Student: The target is an HPr family phosphocarrier protein from Paraburkholderia, and the site is a mostly helical patch of its surface. The binder is a nanobody.

Target sequence: MENHRGLDAQEAARFALAASAFSSDIVCVANGRTVNGKDVMSVMSLRARRDTPVRILATGPDECAAVRILSDVLRASGNRSTQDASSHIQ

Starting binder: EVQLVESGGGVVQPGGSLRLSCAASGFTSSILVMYWYRQAAGIERELIASINSKGTKFYVDSVKGRFTISRDNSENTMYLQMNSLRAEDTGLYYCAALLINPSNTASFYWGQGTLVTVSS

The two are predicted to dock like this:
Amino acid sequence: MENHRGLDAQEAARFALAASAFSSDIVCVANGRTVNGKDVMSVMSLRARRDTPVRILATGPDECAAVRILSDVLRASGNRSTQDASSHIQ
Amino acid sequence: EVQLVESGGGVVQPGGSLRLSCAASGFTSSILVMYWYRQAAGIERELIASINSKGTKFYVDSVKGRFTISRDNSENTMYLQMNSLRAEDTGLYYCAALLINPSNTASFYWGQGTLVTVSS
């Protein structure tokens, strides 16, 4: 039974601290919730499971790098579903 | 090649203090986050503290107020000041780092660990 694994306290802390290193605003969307990706408790509140789609939205000067790297961080945490956010810079 | 080398482990009495160091070398890009993990006998490694490149820190509840993480970006060295040590803090302490690769992907690197023993 692995349905409740995902962004637990350890994985949420790993993600949020990486997200906090970027200047861009980081927003995570999953399970009908939209949260600040730089806040550990907020990321935990998503209750994302291993197969839950998680969208990362980044807005700011480093938004492209943020989306790419944070997607890799989620993938390393065992979440297989990530969705890139649109960048304001093309 | 990326290397993380921990130092500062040892034997200390309960209530004592230790300062761990982690020196990072062999990388060509920025270290995004550095972490301290610990592993007690028979238990998987657990994250206990971390610090990112902007100085943002995280601590698990069991070490808050007793441990202080810091980072010297000019020397690529992270420190963990451990005060008010308890027997439960005994374990192997690992440094870890999240780096940005040239391909704009992330890689996670581990040190080899330094042993901390808290015993009366």

Tutor: All structures and binding effects here come from computation, not measurement. Numbering runs sequentially along each chain, without an antibody scheme. Each trial edits the best binder so far, called the reference.

Student: Suppose someone swaps in Y35→A + L98→F. Is that an upgrade for binding?

Tutor: No, a predicted downgrade. In the reference, Y35 in CDR1 lies against target R14, and L98 in CDR3 meets target V73. The variant cannot be placed reliably. Removing the ring beside R14 or crowding V73 could be responsible.

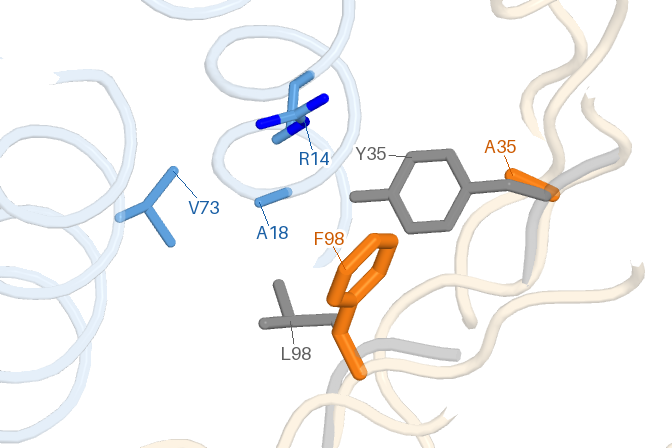
Y35→A + L98→F overlaid on the reference pose, with old side chains gray, new ones orange, and target R14, A18 and V73 blue. Dashes in these pictures mark polar contacts in a single prediction; some don't hold up in repeat predictions, and the text doesn't count them.

Student: Does the V33→Y + T56→H variant hold the target more tightly?

Tutor: Seemingly not; its modelled grip loosens. V33 in CDR1 contacts target L17 and A18, while T56 in CDR2 contacts target L17 and S20. No dependable arrangement emerges for the variant, so a poor fit for either larger ring is only an inference.

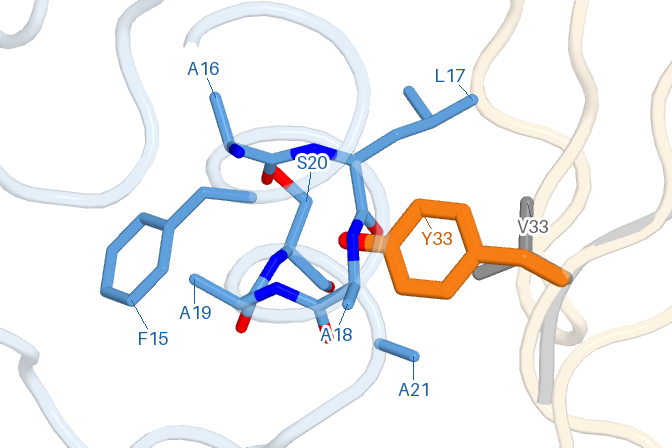
V33→Y overlaid on the reference pose near target L17, A18 and A21.

Student: If K54→Y goes in, is the complex more or less stable?

Tutor: Less stable, by prediction. K54 in CDR2 rests against target A21 and F22. A rigid ring may suit that spot less than a flexible chain, though the variant's placement is uncertain.

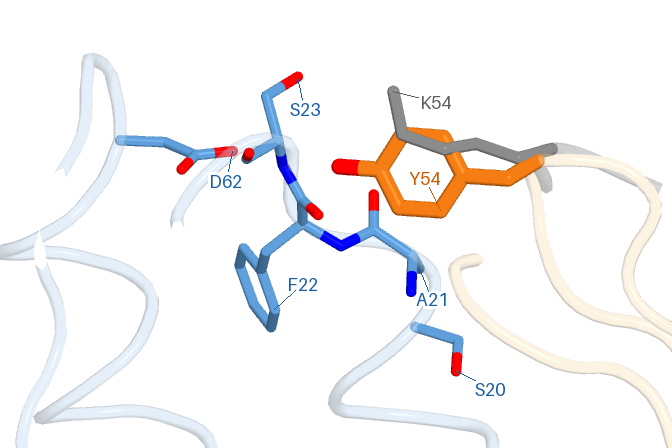
K54→Y overlaid on the reference pose near target A21, F22 and S23.

Student: Predict the consequence of T105→P for target engagement.

Tutor: Probably weaker engagement in the model. T105 in CDR3 only grazes target D72, and the variant's contacts are unresolved. Proline restricts the backbone and removes its amide hydrogen, which might distort the loop.

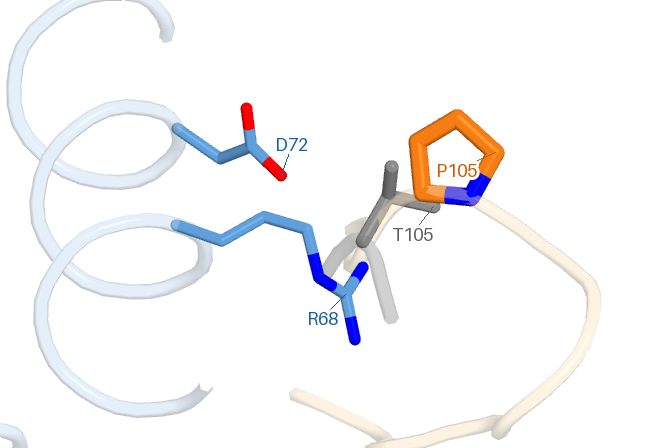
T105→P with target R68 and D72.

Student: Would swapping in T56→I be an upgrade?

Tutor: Yes, a predicted upgrade, and it becomes the reference. Threonine touches target L17 and S20; isoleucine keeps only L17. A larger, wholly nonpolar side chain plausibly suits that leucine better. Binder W110 also gains contact with target M1, so the benefit may not be entirely local.

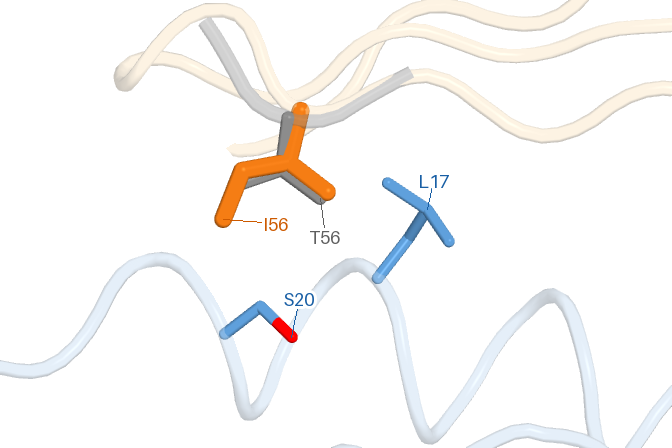
T56→I with target L17 and S20.

Student: Does the S50→F variant hold on more tightly?

Tutor: Seemingly not; its predicted grip loosens greatly. S50 in CDR2 just brushes target L17, and the variant has no trustworthy docking position. Phenylalanine may simply be too big: a light contact need not mean spare room.

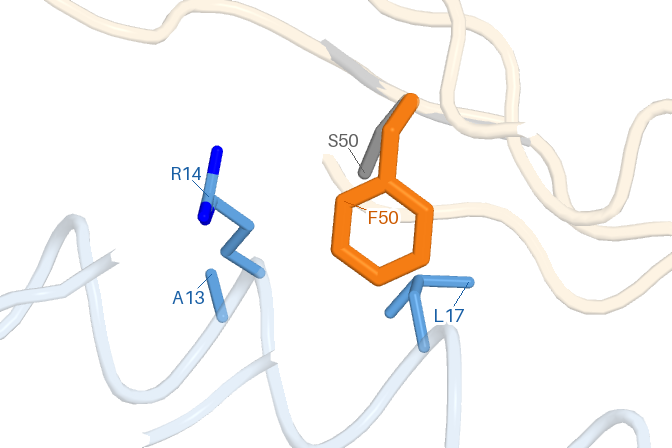
S50→F overlaid on the reference pose near target A13, R14 and L17.

Student: With I100→V + N104→D, is the complex more or less stable?

Tutor: More stable, as computed, so both CDR3 edits carry forward. V100 keeps isoleucine's contact with target I69. N104 only skims target A65, R68 and I69, whereas D104 settles against A65 and R68, forming a salt bridge with the arginine. Binder W110 loses target M1. Charge pairing is a plausible explanation, but neither edit is tested alone.

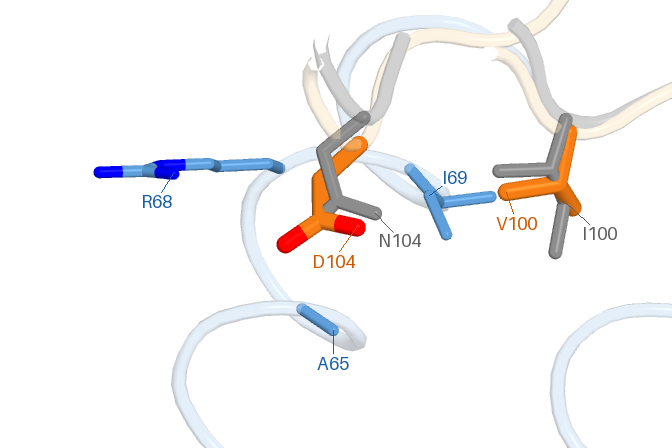
I100→V + N104→D with target A65, R68 and I69, the old binder overlaid on the new pose.

Student: What does V33→M + L98→S do to engagement?

Tutor: Much weaker engagement is expected. Binder V33 sits against target L17 and A18, and binder L98 against target V73. Methionine might crowd the first patch, while serine gives up nonpolar surface at the second. Without a reliable model of this complex, the cause stays open.

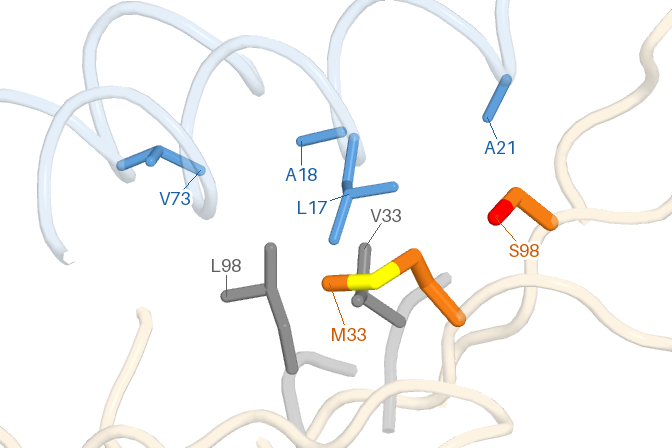
V33→M + L98→S with target L17, A18, A21 and V73.

Student: Suppose N101→Y goes in. Is that an upgrade?

Tutor: Yes, a computed upgrade, and it joins the reference. Neither asparagine nor tyrosine at this CDR3 position makes lasting contact with the target, so the contacts do not explain the gain.

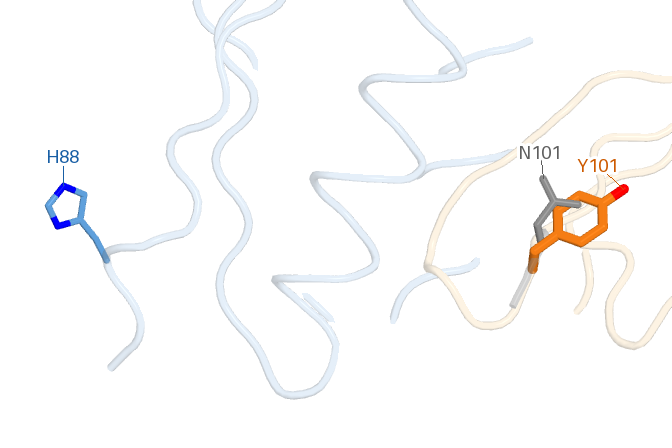
N101→Y with target H88.

Student: Does A106→L give a tighter hold?

Tutor: Seemingly not; the modelled grip loosens. The backbone of A106 in CDR3 hydrogen-bonds to target D72. With leucine the binder docks differently: that backbone bonds to target Q10, and the side chain meets target A13, R14 and L17. Perhaps the original arrangement cannot accommodate the extra bulk.

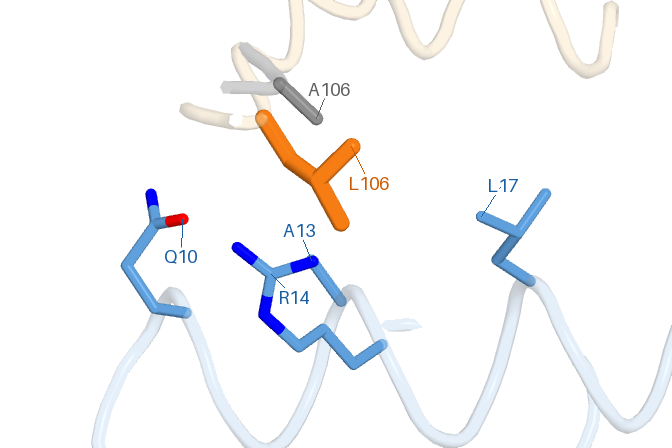
A106→L with target Q10, A13, R14 and L17, the old binder overlaid on the new pose.

Student: Would F58→Y + F108→D make the complex more or less stable?

Tutor: More stable in the prediction, and both edits are kept. Y58 in CDR2 preserves the ring's contacts with target A13, L17 and V40. In CDR3, F108 leans on target R14 and A76, while D108 forms a salt bridge with R14. Framework L47 gains packing against target Q10, but binder Y35 loses a hydrogen bond to R14's backbone, and binder L98 loses its packing against target V73. The charge pair may outweigh those losses, although Y58 could contribute too.

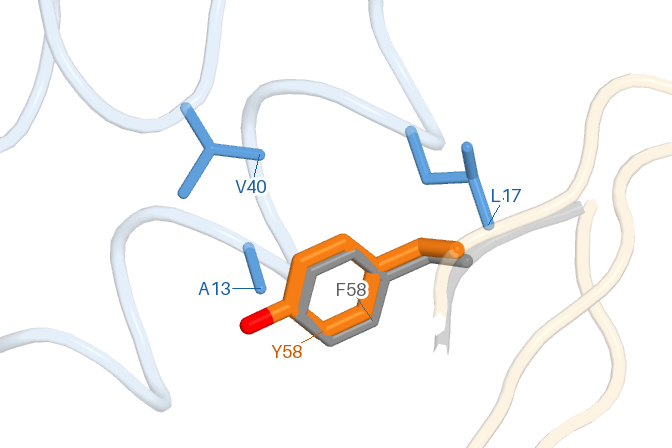
F58→Y with target A13, L17 and V40.

Student: Predict how T105→N + D108→W affects engagement.

Tutor: Probably far weaker engagement, according to the model. Tryptophan lies against target R14 and A76, but the salt bridge disappears. Binder position 105 goes from brushing target I69 and D72 to brushing only D72, and binder S103 gains a backbone hydrogen bond to target R68. Losing the charge pair is a likely cause, though the paired edits prevent certainty.

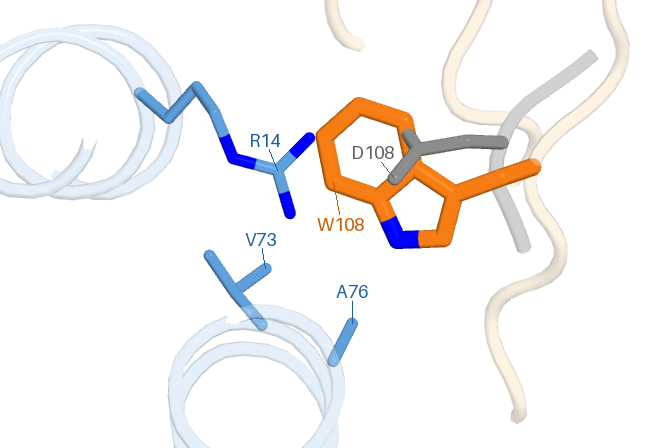
D108→W with target R14, V73 and A76.

Student: Is swapping in S53→T an upgrade?

Tutor: No, more of a wash in predicted binding, so the reference stands. Either residue at this CDR2 position only grazes target A21; the added methyl apparently finds little to do.

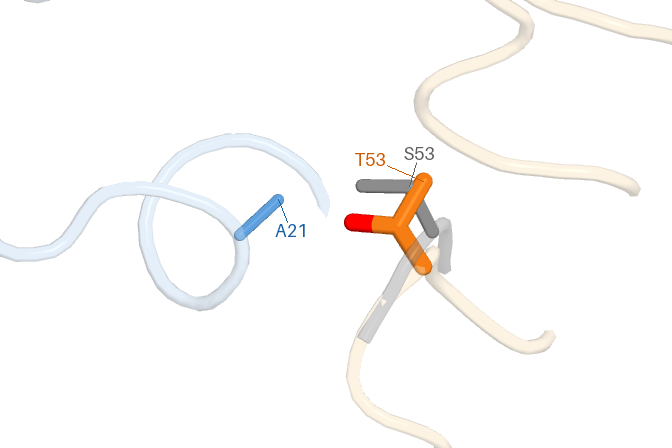
S53→T with target A21.

Student: Does the L98→V + D104→Y variant hold on more tightly?

Tutor: Seemingly not; its computed grip stays similar, and neither edit is kept. Binder position 98 remains marginal, skimming target R14 and V73 instead of A18 and V73. Y104 gives up the salt bridge but lies against target C64, A65 and R68, while binder Y35 regains its bond to target R14's backbone. These contacts may compensate for the lost charge pair.

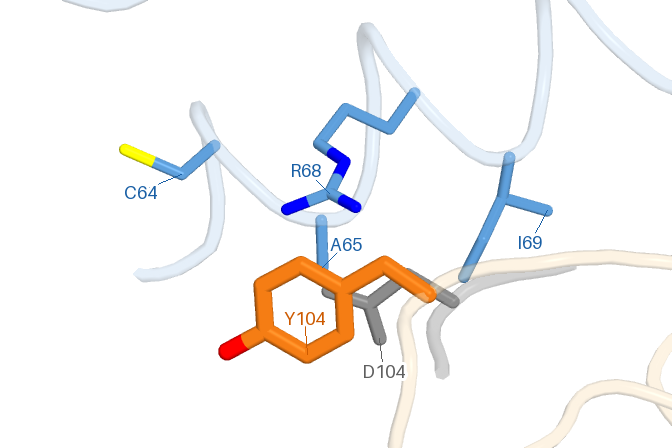
D104→Y with target C64, A65, R68 and I69.

Student: If K54→R goes in, is the complex more or less stable?

Tutor: About equally stable, as modelled, so lysine stays. Arginine keeps the contact with target A21 and adds a hydrogen bond to target F22's backbone, but brings its positive charge near target K38. Those effects may cancel.

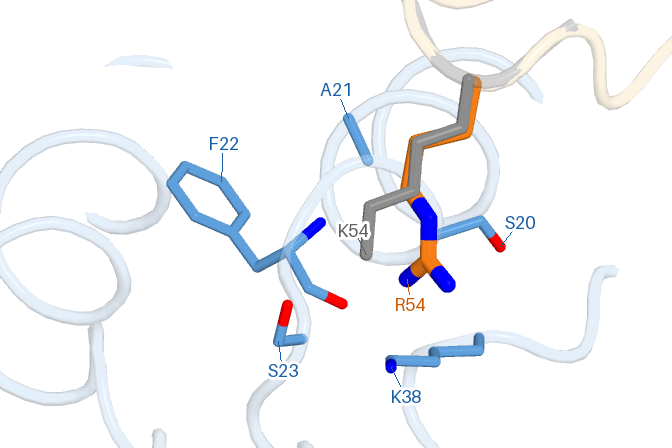
K54→R with target A21, F22 and K38.

Student: What is the consequence of L32→V for engagement?

Tutor: Probably much weaker engagement, by prediction. L32 in CDR1 nestles against target A18, A21 and F22; the shorter valine hardly reaches the alanines and misses F22. Binder N52 also loses its packing against A21, although binder S103 gains a backbone hydrogen bond to target R68. This single edit suggests that reach matters here, beyond being nonpolar.

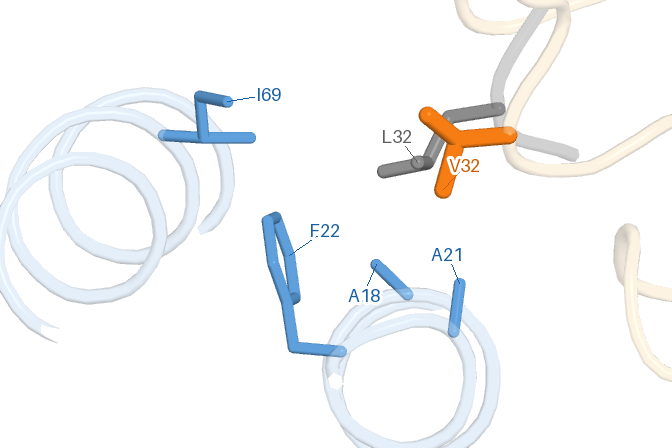
L32→V with target A18, A21, F22 and I69.

Student: Suppose someone swaps in S30→Y. Is that an upgrade?

Tutor: No, a predicted wash, and serine stays. This CDR1 position has no persistent target contact with either side chain, consistent with the lack of effect.

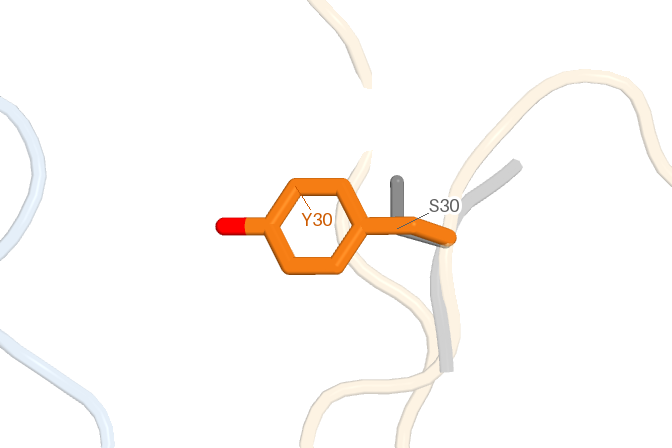
S30→Y, with no target residue near enough to draw.

Student: Which design comes out best overall?

Tutor: The one carrying T56→I + F58→Y + I100→V + N101→Y + N104→D + F108→D. Its predicted binding is far better than the starting binder's, with moderate confidence in the modelled interface.

Final binder: EVQLVESGGGVVQPGGSLRLSCAASGFTSSILVMYWYRQAAGIERELIASINSKGIKYYVDSVKGRFTISRDNSENTMYLQMNSLRAEDTGLYYCAALLVYPSDTASDYWGQGTLVTVSS

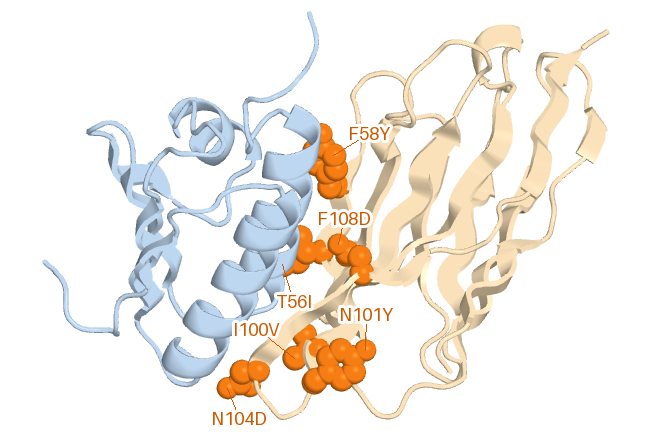
The final complex, with the target pale blue, the binder pale orange and side chains that differ from the start as orange spheres.

Student: What does this target want from a binder?

Tutor: The predictions favor well-fitted nonpolar packing around target L17, A18, A21 and F22. On the binder, that means leucine's reach at 32, compact valine at 33, isoleucine at 56 and an aromatic ring at 58. Binder V100 covers target I69, and binder Y35 lies against target R14. Hydrogen bonds link binder L47, N52 and A106 to target Q10, L17 and D72, respectively.

They also favor designs with aspartates at binder 108 and 104, facing target R14 and R68. Both arrive in paired edits, and tyrosine at 104 does about as well alongside L98→V. Binder 54 accepts lysine or arginine, and tyrosine is preferred at 101 for reasons the contacts leave unclear.

In the binder, the predictions argue against shortening L32, adding bulk at S50 or A106, and placing tyrosine at 54 or proline at 105. With less certainty, since the evidence comes from paired edits, they also disfavor enlarging V33, stripping the ring from Y35 and replacing D108 with tryptophan.